Biochemist: The target is a UspA domain-containing protein: MHYFAGTASVHTTAAICDYLDERATATDTVTVVAVTPPGDPTARRDAQEALNVAPVRLATVGEINTELREDDGEPAEVLLETAAAADVDELVIASVDGISNESAAVGSTAHAVLEAATLPVVVVPGPEL

The starting antibody Fv, numbered sequentially along each chain, is: VH: QVQLVQSGAEVKKPGASVKVSCKASGYILLFEPIHWVRQAPGQGLEWMGRISLLGNGIKYAPRLQDRVTMTRDTSTSTVYMELSSLRSEDTAVYYCARGLGFEDRSYWGQGTTVTVSS VL: DVVMTQSPLSLPVTLGQPASISCKSSQSLLNPFGKNRLHWFQQRPGQSPRRLIYKASKRASGVPDRFSGSGSGTDFTLKISRVEAEDVGVYYCMQGLQLPYTFGQGTRLEIK

Folding the sequences together gives this model.
Amino acid sequence: MHYFAGTASVHTTAAICDYLDERATATDTVTVVAVTPPGDPTARRDAQEALNVAPVRLATVGEINTELREDDGEPAEVLLETAAAADVDELVIASVDGISNESAAVGSTAHAVLEAATLPVVVVPGPEL
Amino acid sequence: QVQLVQSGAEVKKPGASVKVSCKASGYILLFEPIHWVRQAPGQGLEWMGRISLLGNGIKYAPRLQDRVTMTRDTSTSTVYMELSSLRSEDTAVYYCARGLGFEDRSYWGQGTTVTVSS
Amino acid sequence: DVVMTQSPLSLPVTLGQPASISCKSSQSLLNPFGKNRLHWFQQRPGQSPRRLIYKASKRASGVPDRFSGSGSGTDFTLKISRVEAEDVGVYYCMQGLQLPYTFGQGTRLEIK
């Protein structure tokens, strides 16, 4: 299986890794992509920190790839186009962080992915904070 | 600073195969596919397929899928297009290109002339 | 396959005058994000193609601002506000929405 994950933060990457650590094995490939606006050094640094979590957390997976995409497109569009071009088996994204004791909201990127996806998508809960 | 450099011109007989290489240099995204596009003399452009340097992202144009094979060597950042059972109508310039789809940057190789004649 | 139809196929233009090229697709090129997956390429004599416009209206890096793209859905236009000698060549529209990607027939721009 080739799992493909989108992240924007260390906390999101950690949540995705918690899901994948229970599913992905030494015969699987995991790719984690962060999408940032062009020309934003702070966003680029934060994205790279987020990406750096995956190799540490998923040491038992057969192949780990990370990629930072600077793109002026919407994150959901960029994630879906990149996943399609790589012909991956499953897209993994996080919802927004959980809210109070009512329900977790689904963020705009997760909504857009779910509306447009043509491959299996898993939405993991946001990290506990 | 991305550059796509293709192998040299080829002359082939009908029924043979041809394999064209495309070496990428500069910063290359692993999942950004390299496309193959051909142009017969005096004709327009035809998309043949694409291949990513990583993953299972190989797609062929349906008209060519029985005769085209795309492979890669990630250690040299090189992709290959092989076209088998050549016919005279396969005479064309063959281009590799990056950034045809959703990307904001686009690069094309210099082209490889393939001539198929009896 | 999505059919891309360009007009005119031959476009003689007086130097310094505007030029306009039409591209029509057999189906909408809007993706779920409301973006038109229509691109324009220029091929100068003896050269590889190069991208001029992407996503219908965005100018590629290094392309002069006399080039502009417009349109949505199925009808698209490339305009050159003031044709220069270096603009001689063949212009192609391409849809990048679904595989196989398909090109228009090309429009040959020549100076009268």
């Amino acid at each position: 299986m080739h799992y493909f994950a989108g992240t924007a933060s260390v906390h999101t990457t950690a949540a995705i890794c918690d899901y994948l650590d229970e599913r992905a094995t030494a015969t699987d490939t995991v790719t984690v992509v962060a999408v940032t606006p062009p020309g934003d050094p702070t966003a680029r640094r934060d994205a790279q920190e987020a990406l750096n979590v995956a190799p540490v957390r998923l040491a038992t997976v057969g192949e780990i790839n990370t990629e930072l995409r600077e793109d002026d497109g919407e994150p959901a569009e960029v994630l879906l186009e990149t996943a399609a071009a790589a012909d991956v088996d499953e897209l993994v994204i996080a919802s927004v962080d959980g809210i109070s004791n009512e329900s977790a909201a689904v963020g705009s990127t997760a909504h857009a992915v779910l509306e447009a996806a043509t491959l299996p998508v898993v939405v993991v809960p946001g990290p506990e904070l | 600073q991305v550059q796509l450099v293709q192998s040299g011109a080829e002359v082939k007989k009908p029924g043979a195969s041809v394999k064209v290489s495309c070496k990428a240099s500069g910063y290359i995204l692993l999942f950004e596919p390299i496309h193959w596009v051909r142009q017969a003399p005096g004709q327009g452009l035809e998309w043949m397929g694409r291949i990513s340097l990583l993953g299972n992202g190989i797609k062929y144009a349906p008209r060519l899928q029985d005769r085209v094979t795309m492979t890669r060597d990630t250690s040299t950042s090189t992709v290959y297009m092989e076209l088998s059972s050549l016919r005279s109508e396969d005479t064309a310039v063959y281009y590799c290109a990056r950034g045809l789809g959703f990307e904001d940057r686009s690069y094309w190789g210099q082209g490889t002339t393939v001539t198929v004649s009896s | 396959d999505v059919v891309m139809t360009q007009s005119p196929l031959s476009l003689p233009v007086t130097l310094g005058q505007p030029a306009s090229i039409s591209c029509k697709s057999s189906q909408s090129l809007l993706n779920p994000f409301g973006k038109n997956r229509l691109h324009w390429f220029q091929q100068r004599p003896g050269q590889s193609p190069r991208r001029l416009i992407y996503k219908a209206s965005k100018r590629a890096s290094g392309v002069p601002d006399r080039f502009s793209g417009s349109g949505s859905g199925t009808d698209f236009t490339l305009k050159i506000s003031r044709v220069e000698a270096e603009d001689v060549g063949v212009y192609y529209c391409m849809q990048g929405l679904q595989l196989p990607y398909t090109f228009g027939q090309g429009t040959r721009l020549e100076i009268k």

Structural biologist: All structures and outcomes here are computed predictions, not measurements.

Biochemist: Is heavy-chain F31→R + light-chain K58→G a tighter or looser binder than the starting design?

Structural biologist: Looser, by prediction. Heavy-chain F31 rests against target T31, E67, T82 and A86, whereas arginine keeps only E67. Glycine loses the lysine's glancing contact with target D72. Small packing gains elsewhere apparently don't compensate.

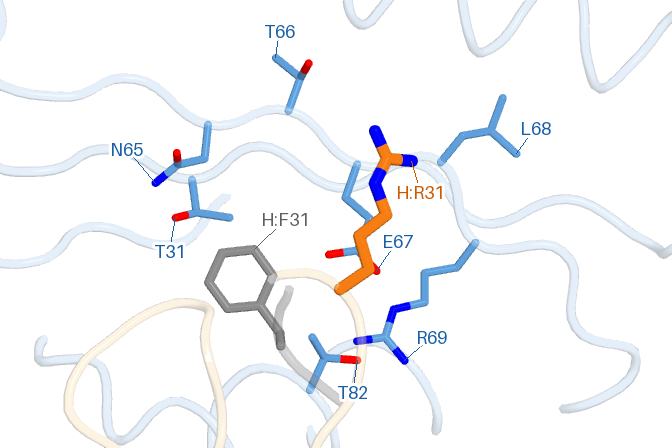
Heavy-chain F31→R, with the old side chain gray, the new one orange, and target residues including T31, E67 and T82 blue. Each close-up shows one of several predicted models, with close polar atoms joined by dashes; the text follows the consensus of the predictions, so the two can differ.

Biochemist: Does heavy-chain F31→Y + light-chain R37→N bind more tightly or more loosely?

Structural biologist: Far more loosely, the prediction says. The original residues provide that phenylalanine packing and a salt bridge to target E81. The variant cannot be placed reliably, so its contacts are unknown.

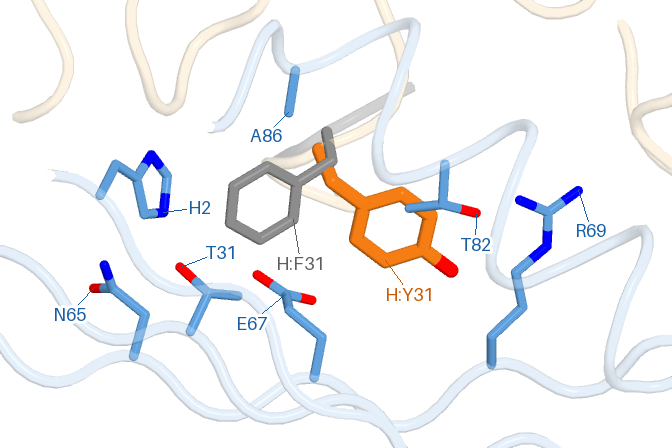
Heavy-chain F31→Y with target T31, E67, T82 and A86.

Biochemist: Does heavy-chain R105→K give better affinity?

Structural biologist: No, about equal predicted affinity. Neither positive side chain engages the target consistently. The starting sequence remains the working design.

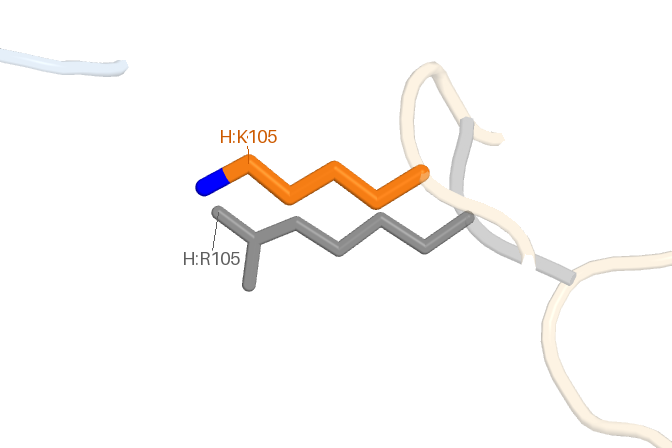
Heavy-chain R105→K, with no target residue near enough to draw.

Biochemist: Where does heavy-chain R50→P + L54→F stand against the working design?

Structural biologist: Behind it in predicted binding. Proline gives up the arginine's hydrogen bond to the target A84 backbone and its packing against A85. Phenylalanine meets target H2, whereas leucine meets N65. Either substitution could be responsible.

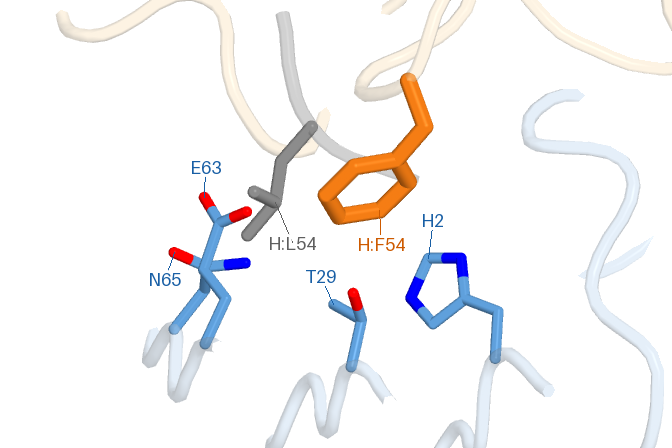
Heavy-chain L54→F with target H2, E63 and N65, the old binder overlaid on the new pose.

Biochemist: Is heavy-chain L54→K tighter or looser?

Structural biologist: Tighter, as modelled, and it joins the working design. Leucine simply lies against target N65. Lysine hydrogen-bonds to it and forms a salt bridge with target E63, so a long, positive side chain seems to suit this polar patch.

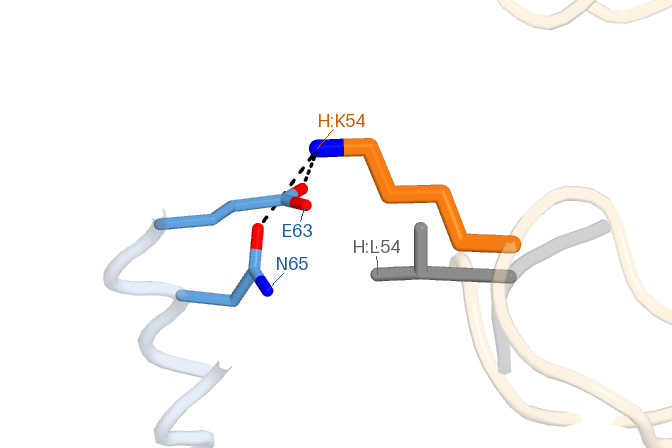
Heavy-chain L54→K with target E63 and N65.

Biochemist: Does heavy-chain L30→K + F31→Q bind more tightly or more loosely than that?

Structural biologist: Far more loosely, by prediction. In the working design, both positions make backbone hydrogen bonds to target E67, and the phenylalanine nestles among target H2, T31, N65 and A86. Losing the ring may matter, but no dependable pose emerges to explain the result.

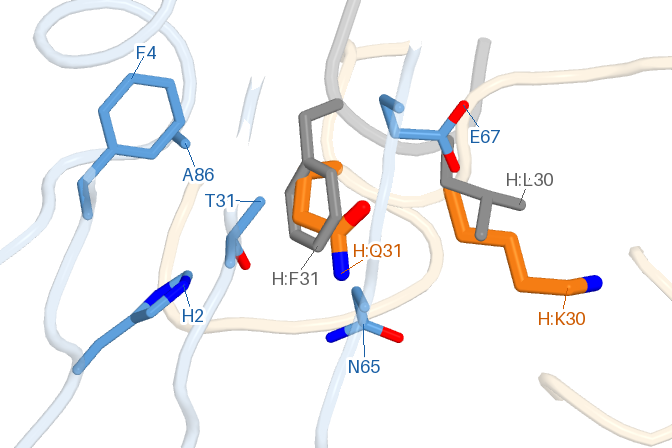
Heavy-chain L30→K + F31→Q with target H2, T31, N65, E67 and A86.

Biochemist: Does heavy-chain L29→T + L30→Y improve affinity?

Structural biologist: No, computed affinity is about equal, so neither is kept. Threonine still touches target E67, and tyrosine retains the backbone hydrogen bond to it, which presumably needs no particular side chain.

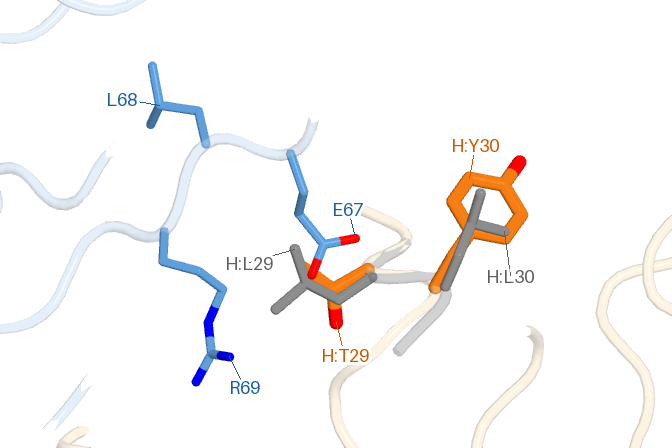
Heavy-chain L29→T + L30→Y with target E67, L68 and R69.

Biochemist: Where does heavy-chain R105→K stand on the current working design?

Structural biologist: Level in predicted binding, and it isn't adopted. Arginine now grazes target P38 and lysine makes no lasting contact, so little is lost.

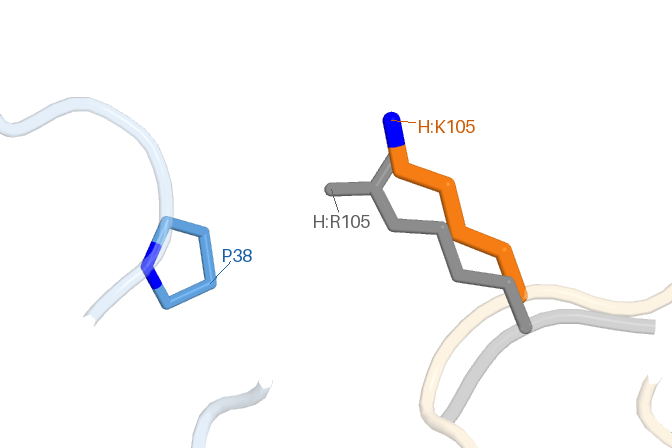
Heavy-chain R105→K with target P38.

Biochemist: Is heavy-chain F31→A + D104→I tighter or looser?

Structural biologist: Much looser, as modelled. Alanine keeps the backbone bond to target E67 but loses all the ring's packing, and heavy-chain Y27 loses its bond to the target L68 backbone. Isoleucine removes a negative charge near target D71 and D72 and contacts P38 and D71. That looks helpful, so I suspect the missing ring, though the pair doesn't isolate it.

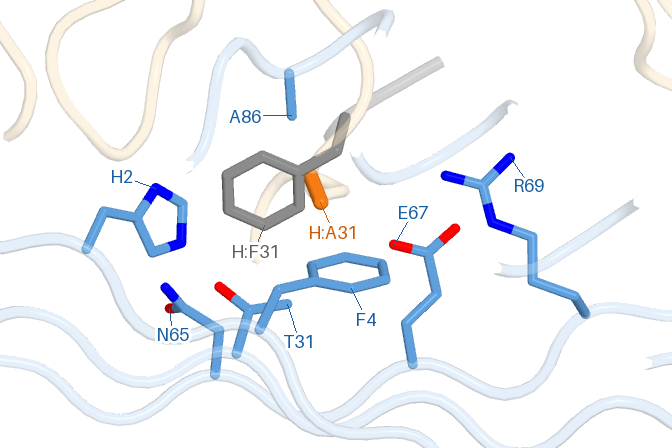
Heavy-chain F31→A with target H2, T31, N65, E67 and A86.

Biochemist: Does light-chain F33→R bind more tightly or more loosely?

Structural biologist: More loosely, the prediction says. Phenylalanine covers target A76, E77, L80, A112 and A116, a largely nonpolar helical surface. Arginine gains a salt bridge to E77 but abandons A76, L80 and A116. The charge pair apparently cannot replace that coverage.

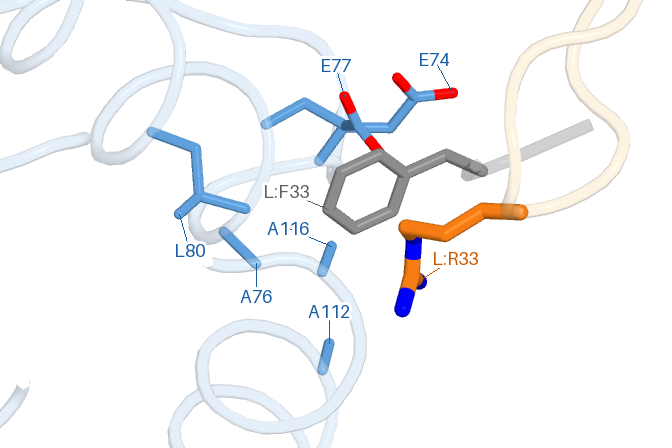
Light-chain F33→R with target A76, E77, L80, A112 and A116.

Biochemist: Does heavy-chain Y27→R + E103→N give better affinity?

Structural biologist: No, expected affinity is about equal, and the working design stays. Arginine preserves the hydrogen bond to the target L68 backbone, though it sits near the similarly charged target R44. Asparagine, like the glutamate it replaces, only brushes target R69 and D71.

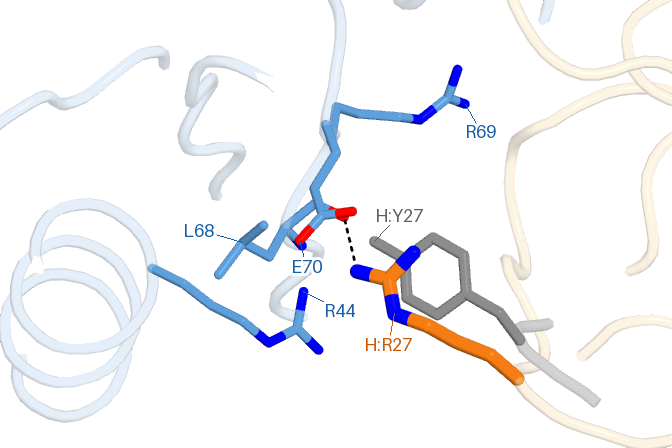
Heavy-chain Y27→R with target R44 and L68.

Biochemist: Where does heavy-chain S52→V + R105→K stand?

Structural biologist: Ahead in predicted binding, and both carry forward. Serine has no stable contact in the working design, while valine settles against target A85 and A86, a nonpolar match. The lysine again loses a faint contact with target P38. Since that substitution alone is neutral on the same design, valine probably supplies the gain.

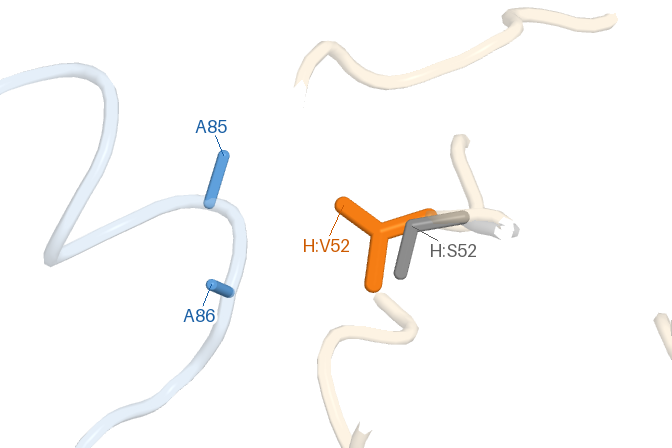
Heavy-chain S52→V with target A85 and A86.

Biochemist: Is heavy-chain L30→N + light-chain R37→L tighter or looser?

Structural biologist: Tighter, by prediction, so both are kept. Asparagine maintains the backbone bond to target E67. Leucine surrenders the arginine's salt bridges to target E77 and E81 and hardly reaches E77. Meanwhile, light-chain K55 pairs with E77 and heavy-chain D104 gains a backbone hydrogen bond to target D71, though heavy-chain F31 loses some packing. These mixed changes don't clearly explain the gain, and neither substitution can take sole credit.

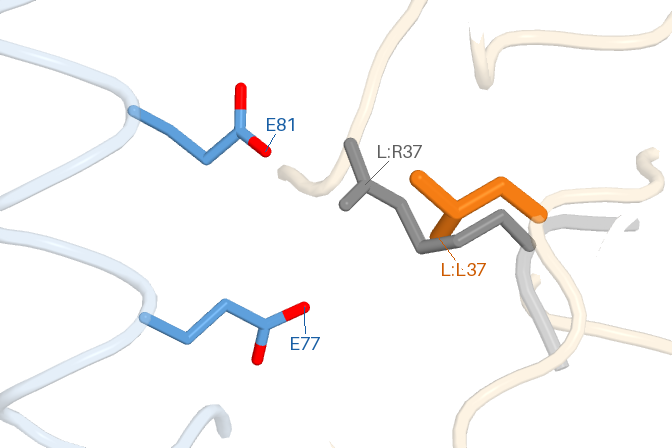
Light-chain R37→L with target E77 and E81.

Biochemist: Does heavy-chain F102→Y bind more tightly or more loosely?

Structural biologist: Neither; it is predicted to bind about as well, so phenylalanine stays. Both rings lie against target D71, E77, V78 and E81. Tyrosine adds a hydrogen bond to target R69, perhaps offset by light-chain F33 losing touch with target L80.

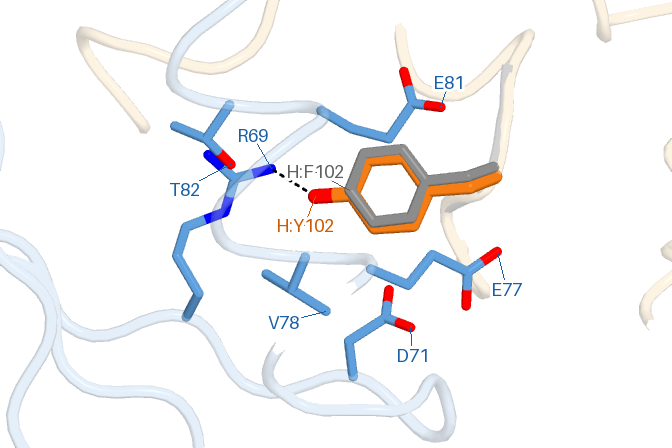
Heavy-chain F102→Y with target R69, D71, E77, V78 and E81.

Biochemist: Which design is best overall?

Structural biologist: The one carrying heavy-chain L30→N + S52→V + L54→K + R105→K and light-chain R37→L. Its interface is confidently modelled, and it is predicted to bind far better than the start: VH: QVQLVQSGAEVKKPGASVKVSCKASGYILNFEPIHWVRQAPGQGLEWMGRIVLKGNGIKYAPRLQDRVTMTRDTSTSTVYMELSSLRSEDTAVYYCARGLGFEDKSYWGQGTTVTVSS VL: DVVMTQSPLSLPVTLGQPASISCKSSQSLLNPFGKNLLHWFQQRPGQSPRRLIYKASKRASGVPDRFSGSGSGTDFTLKISRVEAEDVGVYYCMQGLQLPYTFGQGTRLEIK

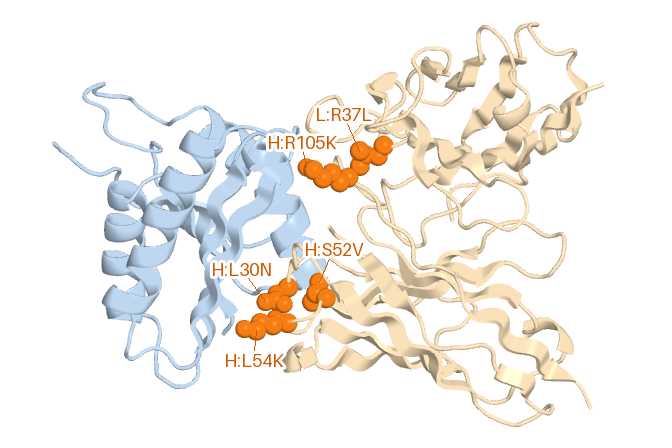
The final complex, with the target pale blue, the binder pale orange and side chains differing from the start as orange spheres.

Biochemist: What does this target want from a binder?

Structural biologist: The predictions favor nonpolar packing supported by well-placed charges. Three phenylalanines carry much of the interface: heavy-chain F31 on target strand residues T31, N65 and E67, heavy-chain F102 around target V78 and E81, and light-chain F33 on target A76, L80 and A116. They also favor a small nonpolar residue at heavy-chain 52, facing target A85 and A86, and lysine at heavy-chain 54, facing target E63 and N65. Light-chain K55 and K58 pair with target E77 and D72.

Heavy-chain 30 bonds through its backbone and tolerates different side chains, and light-chain 37 need not be charged. Avoid arginine at light-chain 33, the heavy-chain R50→P + L54→F pair, and replacing heavy-chain F31. Every variant lacking that phenylalanine is predicted to bind more weakly, even with tyrosine in its place, although each also carries a second substitution.